# Fitting a minibinder to the sigma factor NccH

This site on NccH, an RNA polymerase sigma factor from *Alcaligenes xylosoxydans xylosoxydans*, mixes leucine, isoleucine and methionine with arginine and glutamate. The chemical problem is to cover the greasy side chains without stripping water from nearby charges and leaving them unpaired. All structures and binding effects below are computed, and none has been measured.

Target sequence: MTDPSVDEALARRAAQGDQYAFGQLVQRHGRALAQAARSFGVPESDVDDIVQDTFIAAWHALDDFDSDKLFRPWLFRIGLNKMRDLRRFRQVRHFLFGAKDIEDAELTSDVPGPEREVSARLELAKIMQVLNRLDLASREIIILTSFVGMSHPEAAMALGTSAKAVESRVARARAKLTALLQSSQV

Starting 63-residue binder: PTRDKRILASLQVALKFIQNTTNHRFVIDFLIVQKILSDETEDKEIKRVARESVAYAKRKYLI

Structure prediction before any mutation:
Amino acid sequence: MTDPSVDEALARRAAQGDQYAFGQLVQRHGRALAQAARSFGVPESDVDDIVQDTFIAAWHALDDFDSDKLFRPWLFRIGLNKMRDLRRFRQVRHFLFGAKDIEDAELTSDVPGPEREVSARLELAKIMQVLNRLDLASREIIILTSFVGMSHPEAAMALGTSAKAVESRVARARAKLTALLQSSQV
Amino acid sequence: PTRDKRILASLQVALKFIQNTTNHRFVIDFLIVQKILSDETEDKEIKRVARESVAYAKRKYLI
Repeated sequence: MTDPSVDEALARRAAQGDQYAFGQLVQRHGRALAQAARSFGVPESDVDDIVQDTFIAAWHALDDFDSDKLFRPWLFRIGLNKMRDLRRFRQVRHFLFGAKDIEDAELTSDVPGPEREVSARLELAKIMQVLNRLDLASREIIILTSFVGMSHPEAAMALGTSAKAVESRVARARAKLTALLQSSQV
Repeated sequence: PTRDKRILASLQVALKFIQNTTNHRFVIDFLIVQKILSDETEDKEIKRVARESVAYAKRKYLI
């Protein structure tokens, strides 16, 4: 896990024009931003450009960064805005790939297996469909809090919303996934 | 079967896919699901499979 106090110190130096300090921020956060972009449905061919554009925008916006605030949520807000701009520009129908694409490519292999494994594959496919059908805001919140490791206030900062709204959306998404697993018990 | 047995079977299939897929988006979604499901139970085997999946994915796909 990345140490936030190092980020703050590097960001202060970068805001004063220190390009080497900014390069260290790119090295520290670039991979996580790329993985988040993929999770948000950015096509693989666009991931590097989104990451580069995010850091270019961050460099130019460092004067607006409050060094008493966390760098990582601030950076991710810029990145999420770039990902949303890409969706609007391309008018891409499914930034978050549909459950059928995942099912067809990965979970519906025609290779026969034990009956228990087939049933488990089908159940997993249903779970993945629920995840893919969450509205964009809910999916963003889950990715930031569960995968990126942000607290609810940090995710709220990255998304431009309240910590209370983040908490309620996380709880709703968890309830949907848990209920799906319980609904076919019998 | 019990809820925990169904969860375990699904997570074992998910680990198999993590080990054999090149689709990293799929891997990330599995890790999100595993985190949520392992937090809902105290079953030790479910937690072990979830930890194994995270460790494997970190070596192969995540930072």

Each variant is made from the incumbent, the best design so far, and compared with it. Target residues are always marked as such, and all others belong to the binder.

## 1. F26→L/D29→N

This pair is a predicted loss. On the incumbent's second helix, F26 rests against target I102, L107 and M128, while D29 lies against target M128 and L131 and forms a salt bridge with target R139. Leucine offers less surface and asparagine has no charge, so either could be responsible. The variant cannot be placed reliably, leaving its contacts unknown.

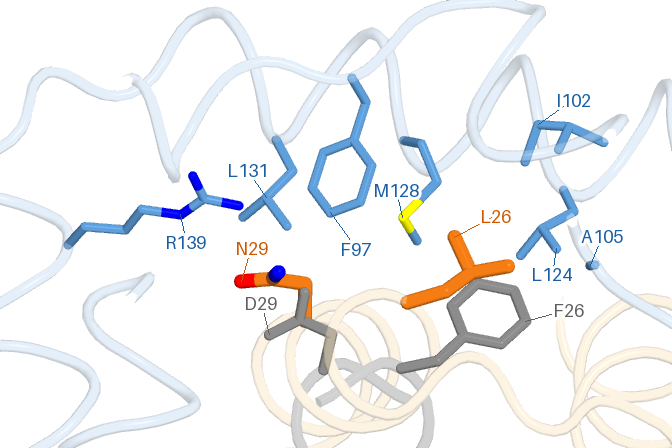
F26→L/D29→N, with old side chains gray, new ones orange and target residues, including I102, M128 and R139, blue. Throughout, dashed lines are the polar contacts of just the one model drawn; the text counts only contacts that most of the models share.

## 2. K16→N/I63→Q

These substitutions are expected to hurt. K16, on the first helix, pairs with target E117, whereas the terminal I63 only grazes target R31. Losing the charge pair is the likelier cause, though there is no dependable model of the new complex.

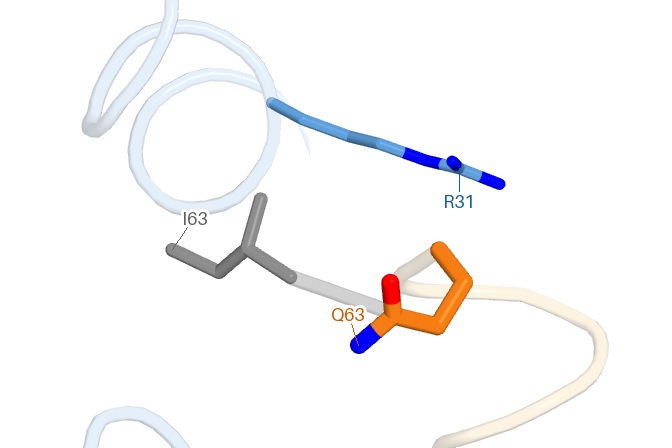
I63→Q near target R31, with the old binder overlaid on the new pose.

## 3. P1→T/L62→F

The prediction is a probable loss. Both positions lie in terminal loops, where P1 has no lasting target contact and L62 just brushes target Q35. The variant's placement is uncertain, and the contacts do not explain the result.

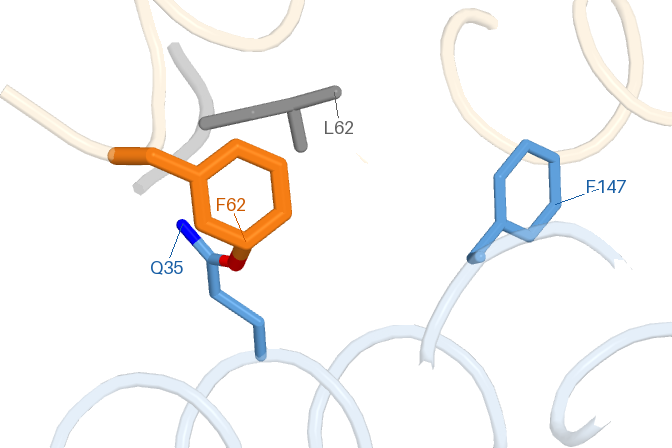
L62→F with target Q35 and F147.

## 4. R3→Q/T21→Y

This variant is computed to be probably unfavorable. R3, early in the first helix, only skims target T178 and Q182, and loop residue T21 has no consistent partner. With no trustworthy new pose, the cause remains open.

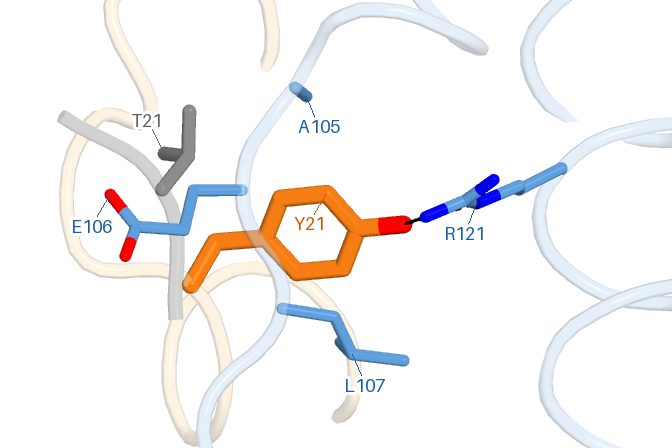
T21→Y with target A105, E106, L107 and R121.

## 5. F30→N/I36→D

The outcome is a predicted loss. On the second helix, F30 covers target L124 and M128, and I36 leans on target R174 and L177. The new arrangement is unresolved, but polar groups plausibly pay a price for leaving water to face these largely nonpolar surfaces.

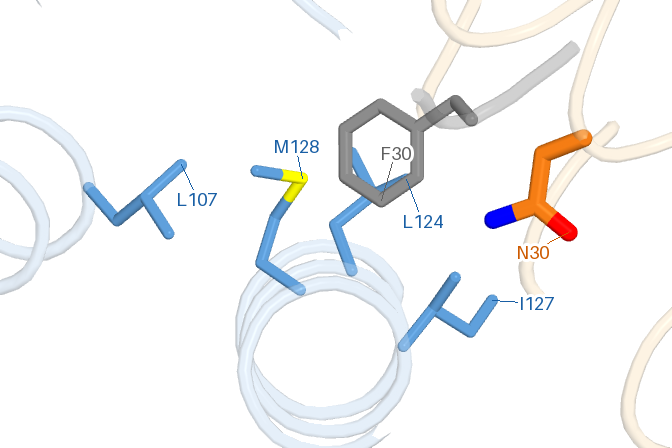
F30→N among target L107, L124, I127 and M128.

## 6. S10→Y/F30→V

Predicted binding is about unchanged, so the incumbent stays. S10, on the first helix, scarcely reaches target A120, E123 and L124. Tyrosine might add contact there while valine gives some up at target L124 and M128. That trade is only a guess, since the variant has no well-defined pose.

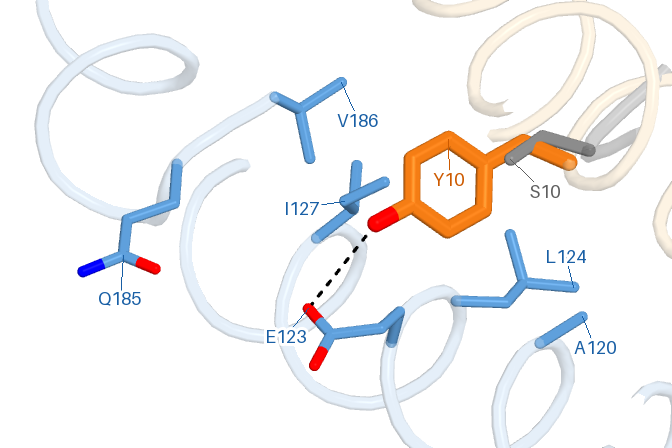
S10→Y with target residues including A120, E123, L124 and I127.

## 7. T21→Y/D39→L

Together these are expected to hurt. T21 has no stable contact to lose, but D39, on the second helix, makes a salt bridge with target R174 that leucine cannot. The new geometry is uncertain, and T21→Y also appears in variant 4, so the bridge cannot take all the blame with any certainty.

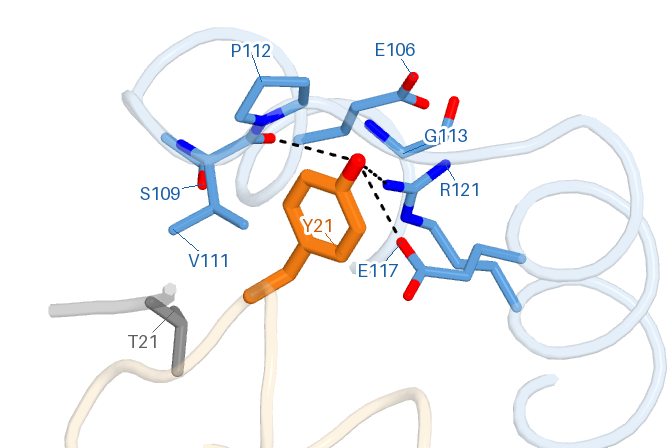
T21→Y with target residues including E106, S109, E117 and R121.

## 8. F17→R/F26→N

This pair is computed to be roughly neutral and is not kept. F17, on the first helix, lies against target E106, L107 and R121, whereas R17 forms a salt bridge with target E106. N26 gives up its predecessor's hydrophobic partners for target E103.

Elsewhere, R6 meets target L181 and K35 meets target S146, but K16 loses its bridge and D29 approaches the like-charged target E103. These effects may cancel.

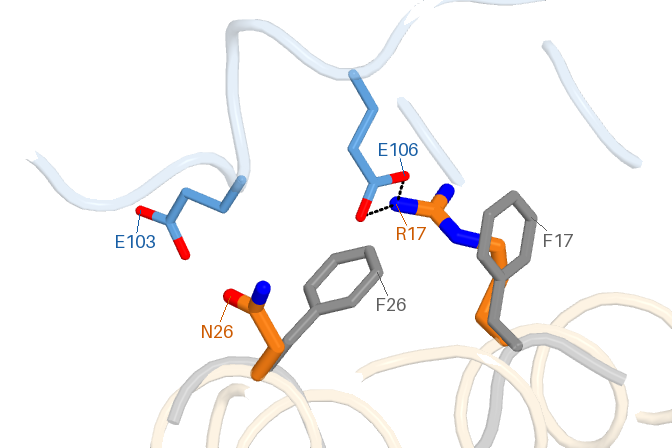
F17→R/F26→N near target E103 and E106, with the old binder overlaid on the new pose.

## 9. Y61→N/L62→V

A slight predicted gain makes this the incumbent. In the terminal loop, Y61 has no regular partner, but N61 hydrogen-bonds to target R31. V62 remains peripheral, brushing target R31 and Q35. Meanwhile K35 reaches target S146 and F17 leaves target L107. The hydrogen bond may contribute, although neither substitution is tested alone.

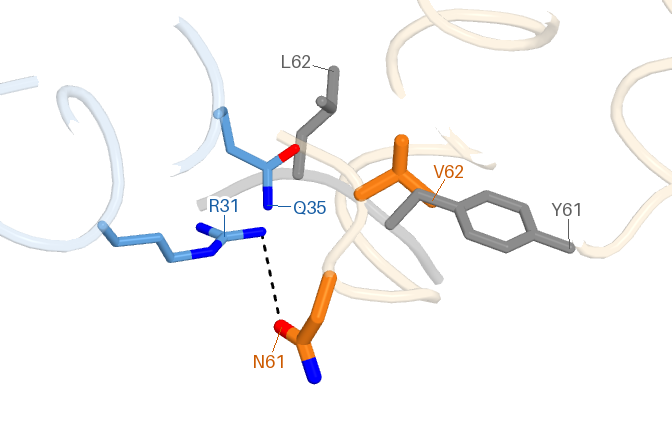
Y61→N/L62→V near target R31 and Q35, with the old binder overlaid on the new pose.

## 10. K5→E/S10→I

The predicted gain is large, and both substitutions carry forward. Where serine hardly reaches, I10 sits snugly against target A120, E123 and L124. F17 and F30 also gain contact with target L107, and R6 with target L181.

A branched hydrocarbon plausibly fills space left by the small, polar serine. Position 5, on the same helix, holds no lasting contact before or after, but its charge reversal could matter at longer range.

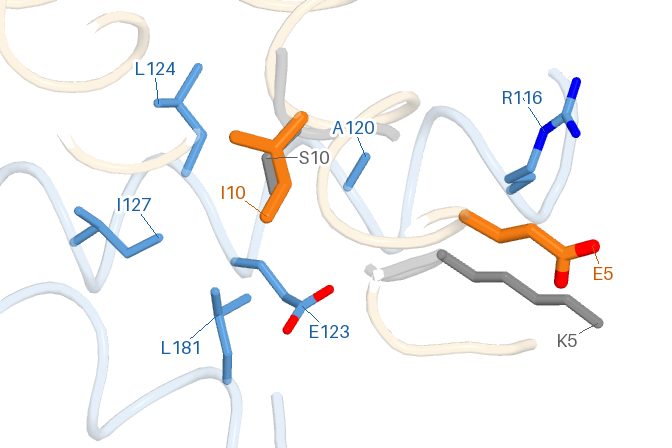
K5→E/S10→I with target residues including R116, A120, E123 and L124.

## 11. V13→H/L31→M

This combination is computed to be unfavorable. The immediate neighbors stay the same: target R121 and L124 for position 13 on the first helix, and target F147 for position 31 on the second. However, I32, V33 and I36 lose contact with target I142, L124 and R174, respectively, while P1 and R6 gain contacts at the target's C-terminal end. The bulkier, more polar histidine may disturb how the helices sit.

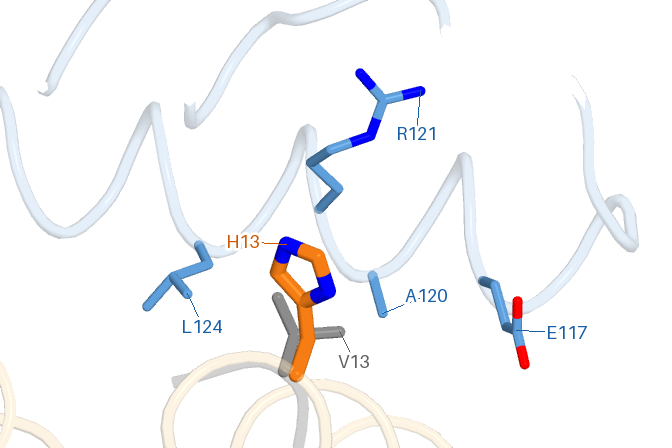
V13→H among target E117, A120, R121 and L124.

## 12. R25→W/I28→E

A loss is predicted for these second-helix substitutions. W25 settles against target G41, V42, P43 and H94, a region R25 only skims. E28 keeps isoleucine's contact with target S39 and adds target R38 and F147. Despite some gains on the first helix, F17 and F30 lose target L107, and I32 loses target I142. The added surface may not repay the lost hydrophobic packing or the partial burial of a carboxylate.

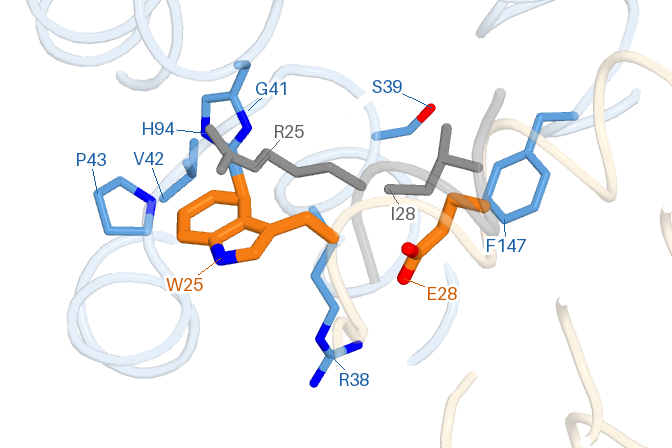
R25→W/I28→E with target residues including R38, S39, P43, H94 and F147.

## 13. F17→E/V62→L

This pair is expected to help and becomes the incumbent. F17 rests on target L107, whereas E17 contacts target A105, hydrogen-bonds to target T108 and forms a salt bridge with target R121. Position 62 returns to leucine and still only grazes target R38.

H24 gains target V42 and E44, and I28 gains target I143, while F30, I32 and I63 shed contacts. Glutamate's match to its polar neighbors is the likeliest explanation, though it is not isolated.

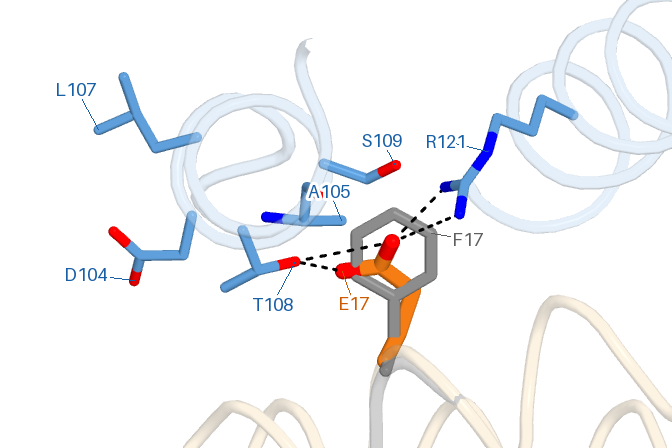
F17→E with target residues including A105, L107, T108 and R121.

## 14. F26→K/I36→W

The computed effect is unfavorable. F26 lies against target D101 and I102, while K26 instead hydrogen-bonds to the backbone of target E106. W36 keeps target R174 and L177 and adds target L131, I142, A173 and a hydrogen bond to target S146. But the binder shifts, and although I10, V13 and E17 find new partners, R6 and I7 leave target L181 and R6 loses its hydrogen bond to target S184. Tryptophan may be too large for the original fit.

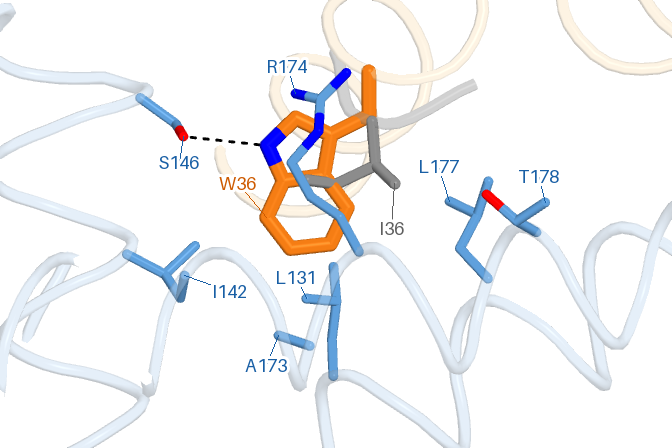
I36→W among target residues including L131, I142, S146, R174 and L177.

## 15. E17→G/I63→Q

Here the predicted loss is large. Glycine cannot reproduce the side-chain contacts of E17 with target A105, T108 and R121, and it tends to destabilize helices. I63 touches target Q35, R38 and S39 only lightly. Position 17 is the stronger suspect, but no reliable pose emerges, and I63→Q also accompanies the predicted loss in variant 2.

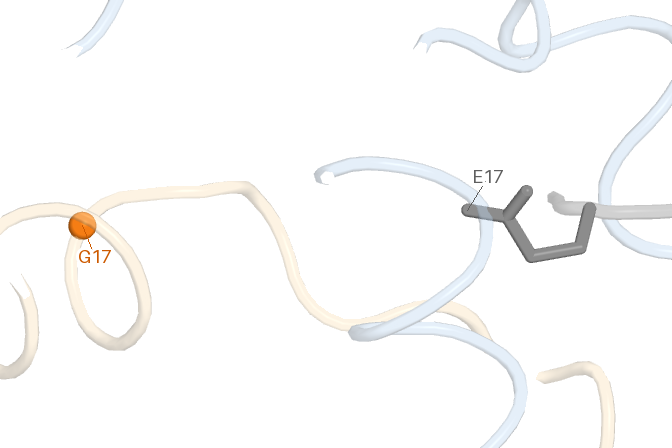
E17→G, with the old binder overlaid on the new pose and no target residue near enough to draw.

## What this target wants

The best design overall is variant 13, which carries K5→E/S10→I/F17→E/Y61→N and represents a large predicted gain over the start.

Final sequence: PTRDERILAILQVALKEIQNTTNHRFVIDFLIVQKILSDETEDKEIKRVARESVAYAKRKNLI

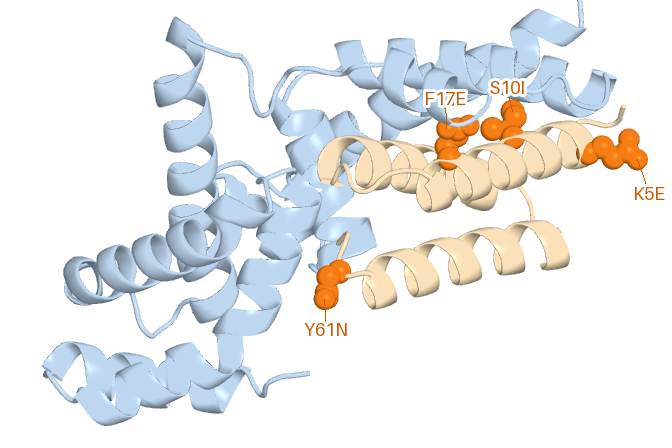
The final complex, with the target pale blue, the binder pale orange and side chains that differ from the start as orange spheres.

The predictions favor a hydrophobic center, with I10, V13, A14, F30 and V33 gathered around target L124. I32 extends it toward target I142, I36 toward target L177, and I7 and L37 toward target L181. Position 10 appears to suit a branched aliphatic side chain.

Around that center they favor complementary charges: E17 with target R121, R6 with target E123, K16 with target E117, D29 with target R139 and D39 with target R174. F26 is retained, though variant 8 suggests it is replaceable in some settings, and the evidence at the termini is weak.

Since every substitution comes paired, the cautions are inferences. The predictions argue against removing these salt bridges, putting glycine at 17, placing polar groups at 13, 30 or 36, and adding bulky residues that win local contacts while loosening the fit elsewhere.